# Exploring a minibinder's interface with a DUF86 protein

The starting design is a 94-residue minibinder that rests its third and fourth helices, and the loop between them, against a mostly helical surface of a DUF86 domain-containing protein from Sulfobacillus. All structures and binding outcomes here come from computation rather than measurement.

Target sequence: MPKRDNVRTLTHIEEAVQRIKRWTERISHEEFLDDEIRQSAVIRQLEIIGEATGRLTVEFLRAYPNLPWNVMKSMRNLLIHGYDEVDIDMVWTTATTDIPQIHPPLQKLISEVRDG

Starting binder: MLEKIRELLKVAKDLRDGKLSWEDFAKAIKEFRDFFKDKDVSESFKLAVEQFALISEDEESAPHSMFKTLLEHLIRRVEKEIEEEKERERRRRR

This is the structural model for those sequences.
């Protein structure tokens, strides 16, 4: 049961990663700042990533320490509960720099879990 | 109060600038979490400190660009809290 549930959770994380990349790859920072619908969509996917990371088992996280799991979870909490509103520049940097950097190791992890 | 918030700012900047070890950061941020939890400071500031105390449990976070992005956000949030505390102190003296 845990292995299958973790694979589904990782797949949800990757789908969110792919949406973020797709939704930000052909626009400029200035265009993003003016696009409230796209901002909301990207923020939602970042929240999904953090929520899904929280559903991975402690056993699993310990076995695969090469992703920044605690940072991914904290990102959600900071985005949702920030008193001072979401920092849209932070969202842009996370979406266009940080998310692409976690995508390859995430893909490798999913492949490893499926093959094992 | 201002002194303590400024100490946190220095710790965060020193970590960003490579002047502070992860071990020293982890120890300091947990002490700041415990200090600020019952103080008259903003809730978003307390949340930020709490989240970085959680992140500090895992040194594997340090090389990731996502951590660096969040650390810059922490620094900005702490700078804002300093200004808010200055205003709180001003109101108390009037």
């Amino acid at each position: 049961m845990p292995k299958r549930d973790n694979v589904r959770t990782l797949t949800h994380i990757e789908e969110a990663v792919q949406r973020i990349k797709r939704w930000t790859e052909r626009i400029s920072h200035e265009e993003f700042l003016d696009d409230e619908i796209r901002q909301s969509a990207v923020i939602r996917q970042l929240e999904i990533i953090g929520e899904a990371t929280g559903r991975l088992t402690v056993e699993f996280l310990r076995a695969y320490p090469n992703l920044p799991w605690n940072v991914m979870k904290s990102m959600r909490n900071l985005l949702i509960h920030g008193y001072d509103e979401v920092d849209i520049d932070m969202v842009w940097t996370t979406a266009t720099t940080d998310i692409p950097q976690i995508h390859p190791p995430l893909q490798k992890l999913i492949s490893e879990v499926r093959d094992g | 109060m201002l002194e303590k918030i400024r100490e946190l700012l220095k710790v965060a900047k020193d970590l960003r600038d490579g002047k502070l070890s992860w071990e020293d950061f982890a120890k300091a941020i947990k002490e700041f979490r415990d200090f600020f939890k019952d103080k008259d400071v903003s809730e978003s500031f307390k949340l930020a400190v709490e989240q970085f105390a959680l992140i500090s449990e895992d040194e594997e976070s340090a090389p990731h660009s996502m951590f660096k992005t969040l650390l810059e956000h922490l620094i900005r949030r702490v700078e804002k809290e300093i200004e808010e505390e200055k205003e709180r102190e001003r109101r108390r003296r009037r």

The binder covers a nonpolar patch that includes the target's Val71, Met75 and Leu78, with hydrogen bonds and salt bridges around it. Each mutant is made from the running best, initially the starting design, and compared with it.

## Met66→Ser

The binder's Met66, in helix 4, lies among the target's Val71, Met72, Met75, Asp98 and Ile102, and its backbone hydrogen-bonds to Asp98. What's the predicted binding outcome of Met66→Ser?

A large reduction, and the binder can no longer be placed reliably. Small, polar serine probably leaves a greasy hollow unfilled.

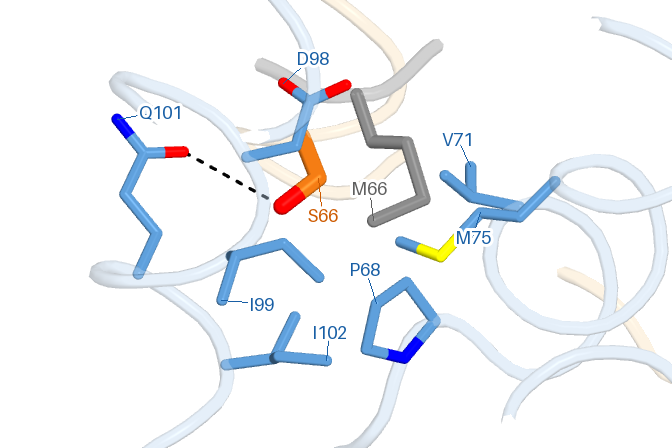
Met66→Ser near the target's Val71, Met75, Asp98 and Ile102, with the old side chain gray, the new one orange and target residues blue. Here and below, any dashes link polar atoms that lie close in one sampled model; a bond that most other predictions lack is treated as absent in the text.

## Phe52→Ala

The binder's Phe52, in helix 3, only grazes the target's Leu78. How would Phe52→Ala change engagement with the target?

It sharply weakens predicted engagement, leaving the binding geometry uncertain. So slight a contact hardly explains this, but the ring may support the binder's own fold.

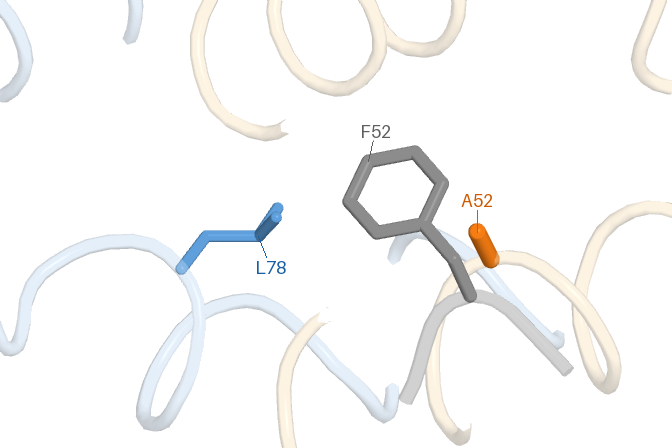
Phe52→Ala beside the target's Leu78.

## Gln51→His

On binder helix 3, Gln51 hydrogen-bonds to the target's Ser74 and Asn77 and leans against Leu78. Does Gln51→His push predicted affinity up or down?

Far down, with no dependable docked arrangement. Histidine is also polar, but its rigid ring probably cannot reach both partners as glutamine's flexible side chain does.

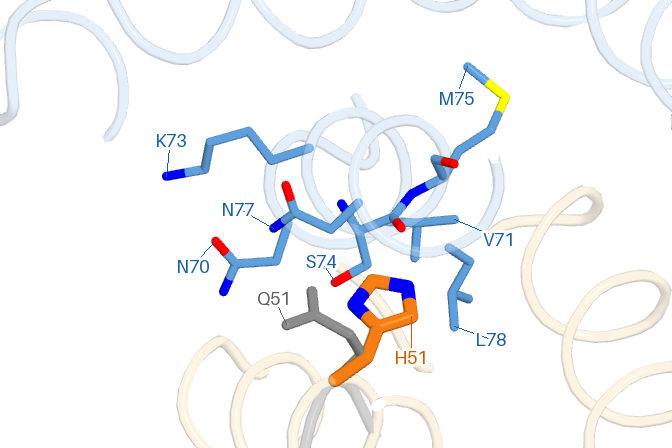
Gln51→His, laid onto the earlier design's pose, with the target's Ser74, Asn77 and Leu78.

## Leu54→Tyr

The binder's Leu54, in helix 3, brushes the target's Asn70. Would the Leu54→Tyr mutant bind less well than the running best?

No, it is predicted to bind about as well, and leucine stays. Tyrosine hydrogen-bonds to the target's Asn70 and Lys73, but these bonds may merely replace ones made with water.

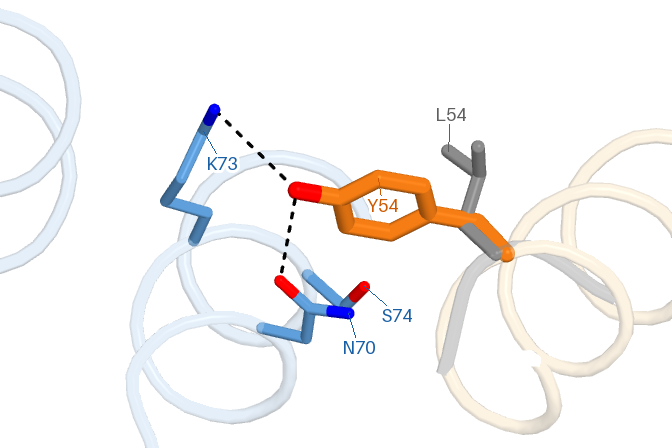
Leu54→Tyr with the target's Asn70, Lys73 and Ser74.

## Glu60→Arg

In the binder's connecting loop, Glu60 makes faint contact with the target's Pro65. Does the Glu60→Arg version improve on the running best?

No, predicted binding is on a par, so it is not kept. Arginine rests against the target's Pro65 and hydrogen-bonds to the backbone of Arg62. Restraining such a flexible side chain may cost as much as those contacts return.

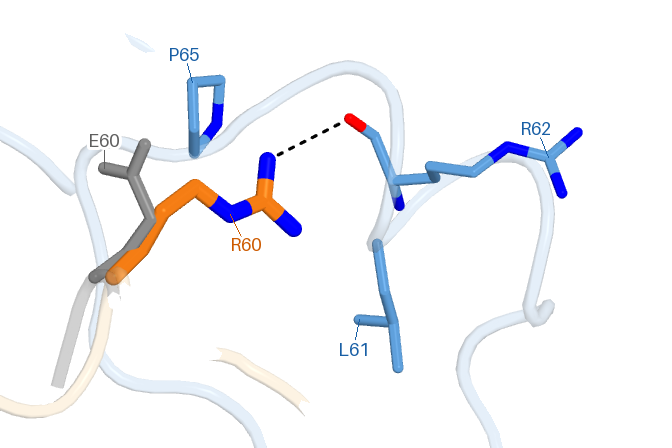
Glu60→Arg with the target's Leu61, Arg62 and Pro65.

## Thr69→Tyr

Thr69, on binder helix 4, touches the target's Thr93 and hydrogen-bonds to Asp98. With Thr69→Tyr, does the binder become less sticky?

Yes, much less sticky in the prediction, which yields no trustworthy placement. Tyrosine keeps a hydroxyl but carries it on a large ring, probably too far out for the original bond and too bulky for the space.

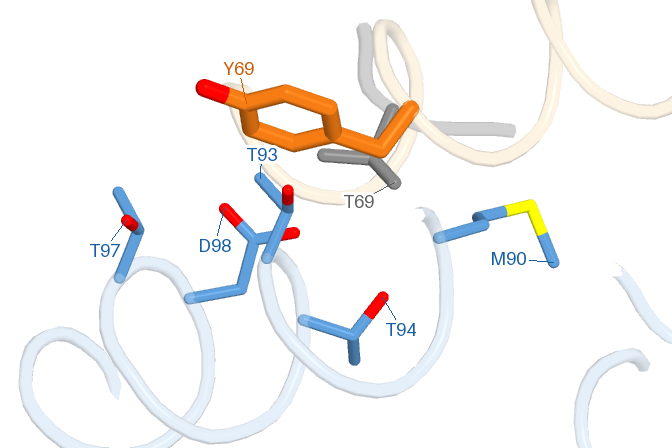
Thr69→Tyr near the target's Met90, Thr93 and Asp98.

## Ser65→Tyr

Early in binder helix 4, Ser65 hydrogen-bonds to the target's Asp98 and Gln101. What's the computed outcome of Ser65→Tyr?

A large reduction in predicted binding. Tyrosine lies against both residues and hydrogen-bonds to the backbone of the target's Ile102, but the original bonds are gone. Serine's compact polar fit seems to matter more than added surface.

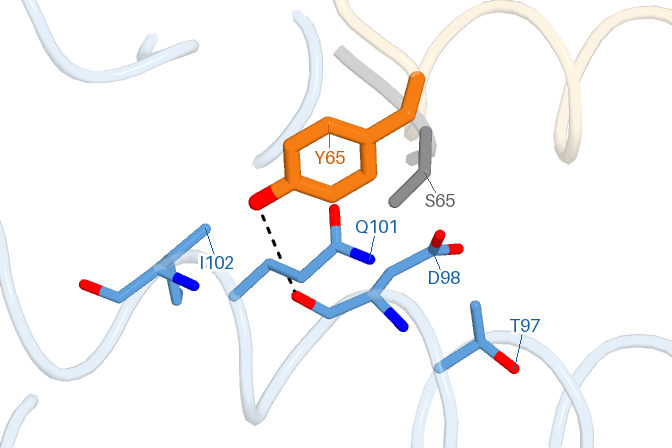
Ser65→Tyr with the target's Asp98, Gln101 and Ile102.

## Ser61→Ala

Ser61, in the binder's loop, just reaches the target's Val71. How would Ser61→Ala change engagement?

It strengthens predicted engagement, and this mutant becomes the running best. Alanine touches Val71 just as lightly, so the contacts don't explain the gain. Shedding a hydroxyl beside a nonpolar surface may help.

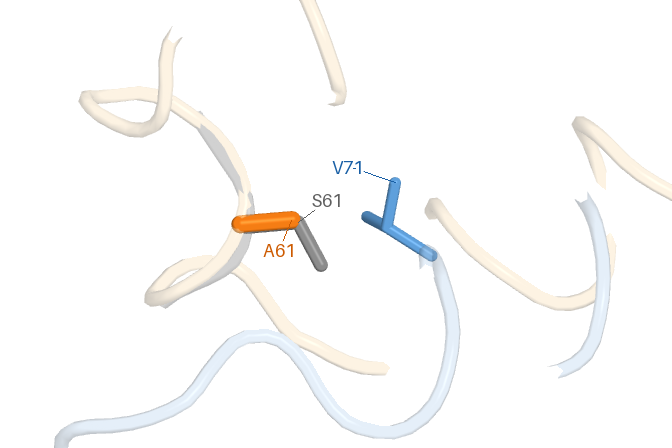
Ser61→Ala beside the target's Val71.

## Leu54→Gly/Arg77→Gly

The binder's Leu54 skims the target's Asn70, while Arg77, on binder helix 4, skims the target's Asp84. Does Leu54→Gly/Arg77→Gly move affinity up or down?

Down, by prediction, so the pair is dropped. Gly54 remains in marginal contact with Asn70, and Gly77 has no lasting partner. Glycine tends to destabilize helices, a plausible cause, though the two substitutions' effects cannot be separated.

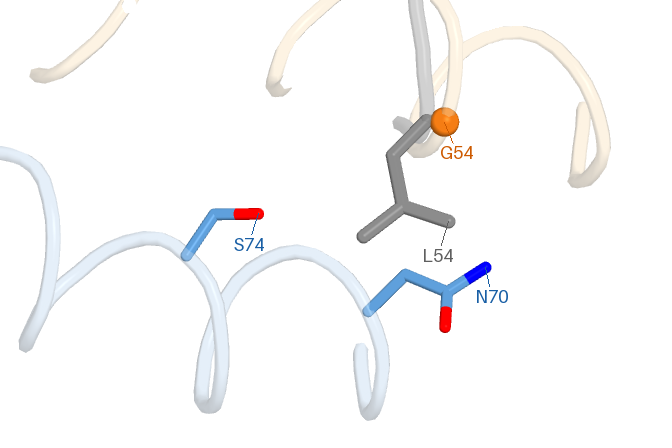
Leu54→Gly with the target's Asn70 and Ser74.

## Asp58→Asn/Met66→Tyr

The binder's loop residue Asp58 lightly touches the target's Asn70, while binder Met66 occupies the hollow around the target's Val71, Met72 and Ile102. Would Asp58→Asn/Met66→Tyr bind less well than the running best?

Yes, it is predicted to bind far less well, and no convincing complex emerges. Neither substitution is tested alone, but the earlier serine result casts suspicion on position 66. The hollow may need a flexible nonpolar chain, which neither serine nor tyrosine supplies.

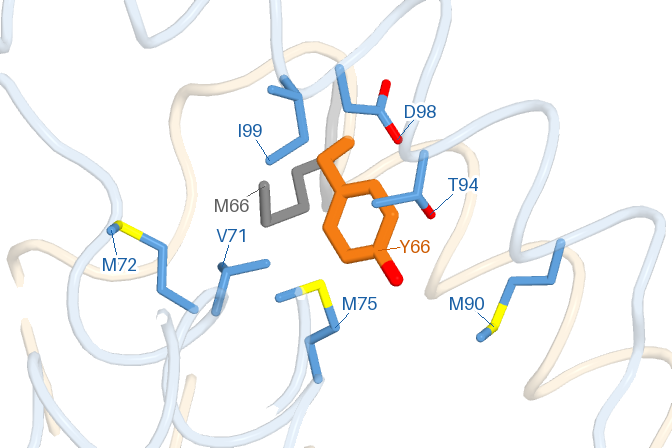
Met66→Tyr, laid onto the earlier design's pose, among the target's Val71, Met72, Met75 and Asp98.

## Ala48→Val

Ala48, on binder helix 3, scarcely reaches the target's Leu78. Compared with the running best, does Ala48→Val improve binding?

Yes, predicted binding improves, and Val48 joins Ala61 in the running best. Valine now sits against Leu78, as does the binder's Leu47, suggesting a benefit from covering that nonpolar side chain. The binder's Ser44 and Asp58 also gain hydrogen bonds to the target's Glu85 and Asn70, respectively, while binder Met66 loses touch with the target's Met75.

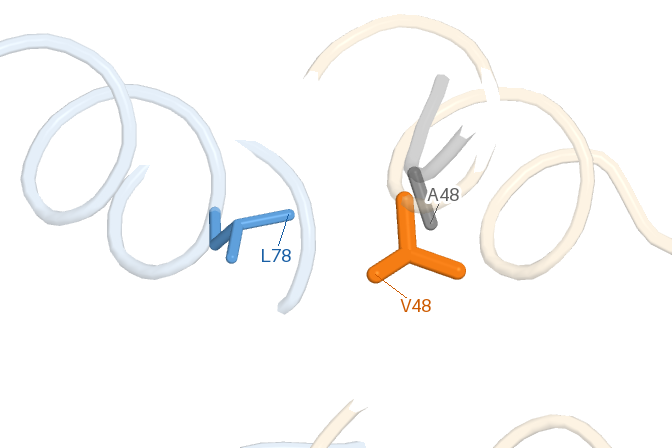
Ala48→Val beside the target's Leu78.

## Glu57→Lys

Glu57, on binder helix 3, has no persistent contact with the target. Does the charge reversal Glu57→Lys make the binder less sticky?

No, it is predicted to be about equally sticky, and the running best stands. Lysine finds no regular partner either, which may explain the indifference. Elsewhere, binder Glu60 settles against the target's Pro65, and binder Asp58 loses its hydrogen bond to the target's Asn70.

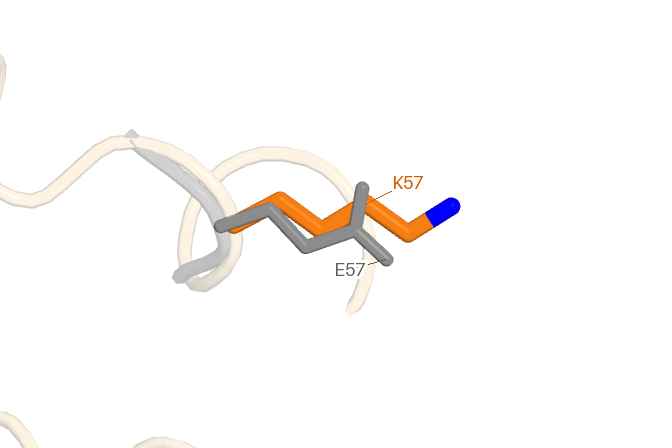
Glu57→Lys, with no target residue near enough to draw.

## Glu57→Lys/Leu71→Phe

Like Glu57, the binder's Leu71, in helix 4, makes no sustained contact with the target. What's the predicted binding outcome of Glu57→Lys/Leu71→Phe?

An improvement, and both substitutions enter the running best. Lys57 grazes the target's Asn70, while Phe71 stays off the interface. Binder Leu54 now lies against the target's Asn70, Lys73 and Ser74. In exchange, binder Val48 and Ile55 loosen from the target's Leu78 and Ser74, respectively, and binder Asp58 loses its hydrogen bond to Asn70.

Because Lys57 alone changes little, Phe71 probably matters, by itself or together with the lysine. Its larger ring may adjust how the binder's helices fit together.

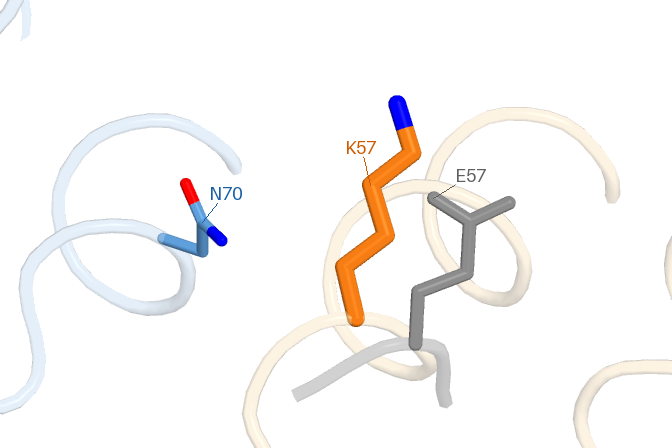
Glu57→Lys near the target's Asn70.

## His64→Ile

His64, in the binder's loop, hydrogen-bonds to the backbone of the target's Asn66 and rests on Pro68. How would His64→Ile alter engagement?

It greatly weakens predicted engagement and is discarded. Isoleucine holds no stable contact, and the binder shifts: its Pro63 and Met66 meet the target's Pro68, while its Leu47 and Leu54 lose contacts. Histidine probably positions the loop through a flat ring and a hydrogen bond, neither of which isoleucine's side chain offers.

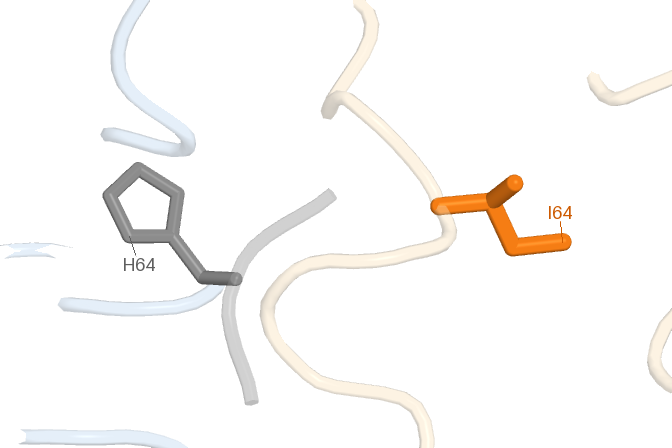
His64→Ile, with the old binder laid onto the new pose and no target residue near enough to draw.

## Glu60→Asn

In the running best, the binder's loop residue Glu60 lies against the target's Pro65. Does Glu60→Asn push predicted affinity up or down?

Neither direction, it seems, so glutamate stays. Asparagine preserves the Pro65 contact, and among other rearrangements binder Lys80 switches its salt bridge from the target's Glu85 to Asp84. With arginine also tolerated earlier, charge appears unimportant at position 60.

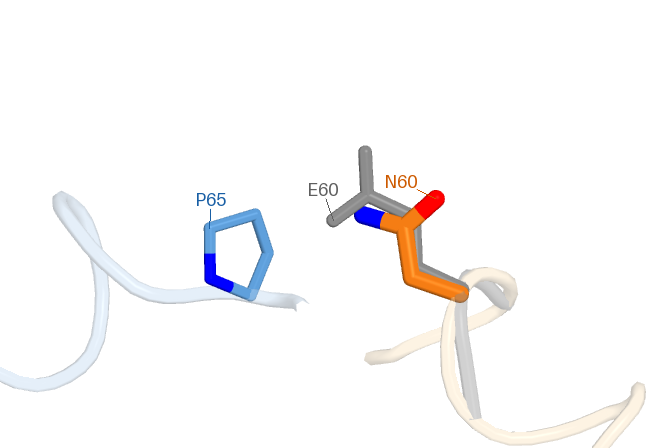
Glu60→Asn beside the target's Pro65.

## Phe67→Val

Phe67, on binder helix 4, presses against the target's Val71. Would the Phe67→Val mutant bind less well than the running best?

Yes, less well in the prediction, and phenylalanine is retained. Valine still reaches Val71, but the binder's Leu54, Met66 and Leu70 lose the target's Lys73, Ile102 and Ser74, respectively, although Met66 regains the target's Met75. The ring may brace its neighbors in place.

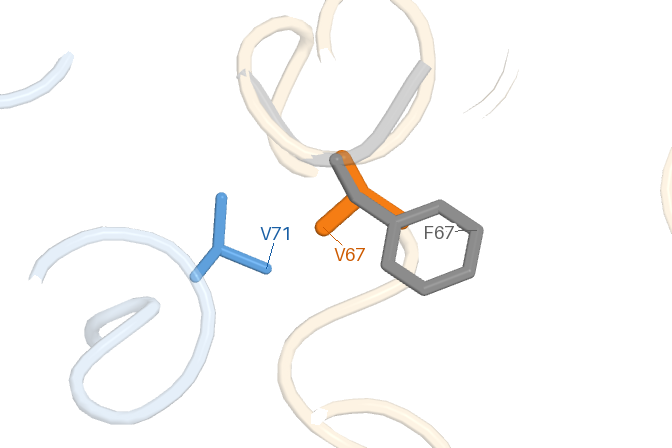
Phe67→Val beside the target's Val71.

## Ala48→Val/Glu57→Lys/Ser61→Ala/Leu71→Phe

The best design overall carries these four substitutions. It is predicted to bind far better than the starting design, with a confidently modelled interface.

Final binder: MLEKIRELLKVAKDLRDGKLSWEDFAKAIKEFRDFFKDKDVSESFKLVVEQFALISKDEEAAPHSMFKTLFEHLIRRVEKEIEEEKERERRRRR

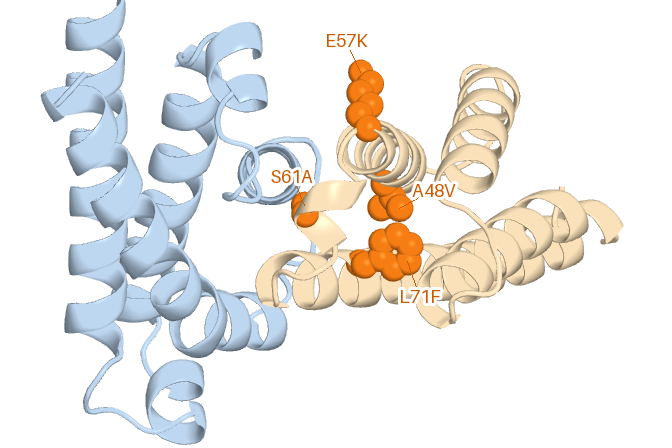
The whole final complex, with the target pale blue, the binder pale orange and side chains that differ from the start as orange spheres.

## What this target wants from a binder

The predictions favor a nonpolar center. Flexible methionine at binder position 66 fits among the target's Val71, Met72, Ile99 and Ile102, with a large ring at binder position 67 alongside. The binder's Leu47, Ile55, Leu70 and Leu74 extend that cover across the target's Val71, Met75 and Leu78, though none is varied here.

Around this center, they favor closely fitted polar groups: binder Gln51 for the target's Ser74 and Asn77, small hydroxyl-bearing Ser65 and Thr69 for the target's Asp98, and His64 for the backbone of the target's Asn66. The binder's Arg76 and Lys80 meet the target's acidic Asp87 and Glu85, although their contribution is untested.

The predicted gains arise at the margins and away from direct contact: alanine at binder position 61, valine at 48, and phenylalanine at 71 paired with lysine at 57. Extra hydrogen bonds from positions 54 and 60 bring no clear benefit. The predictions favor avoiding tyrosine at 65 or 69, histidine at 51, isoleucine at 64 and paired glycines in the helices. They also favor keeping the bulk of Met66, Phe67 and even Phe52, which hardly meets the target at all.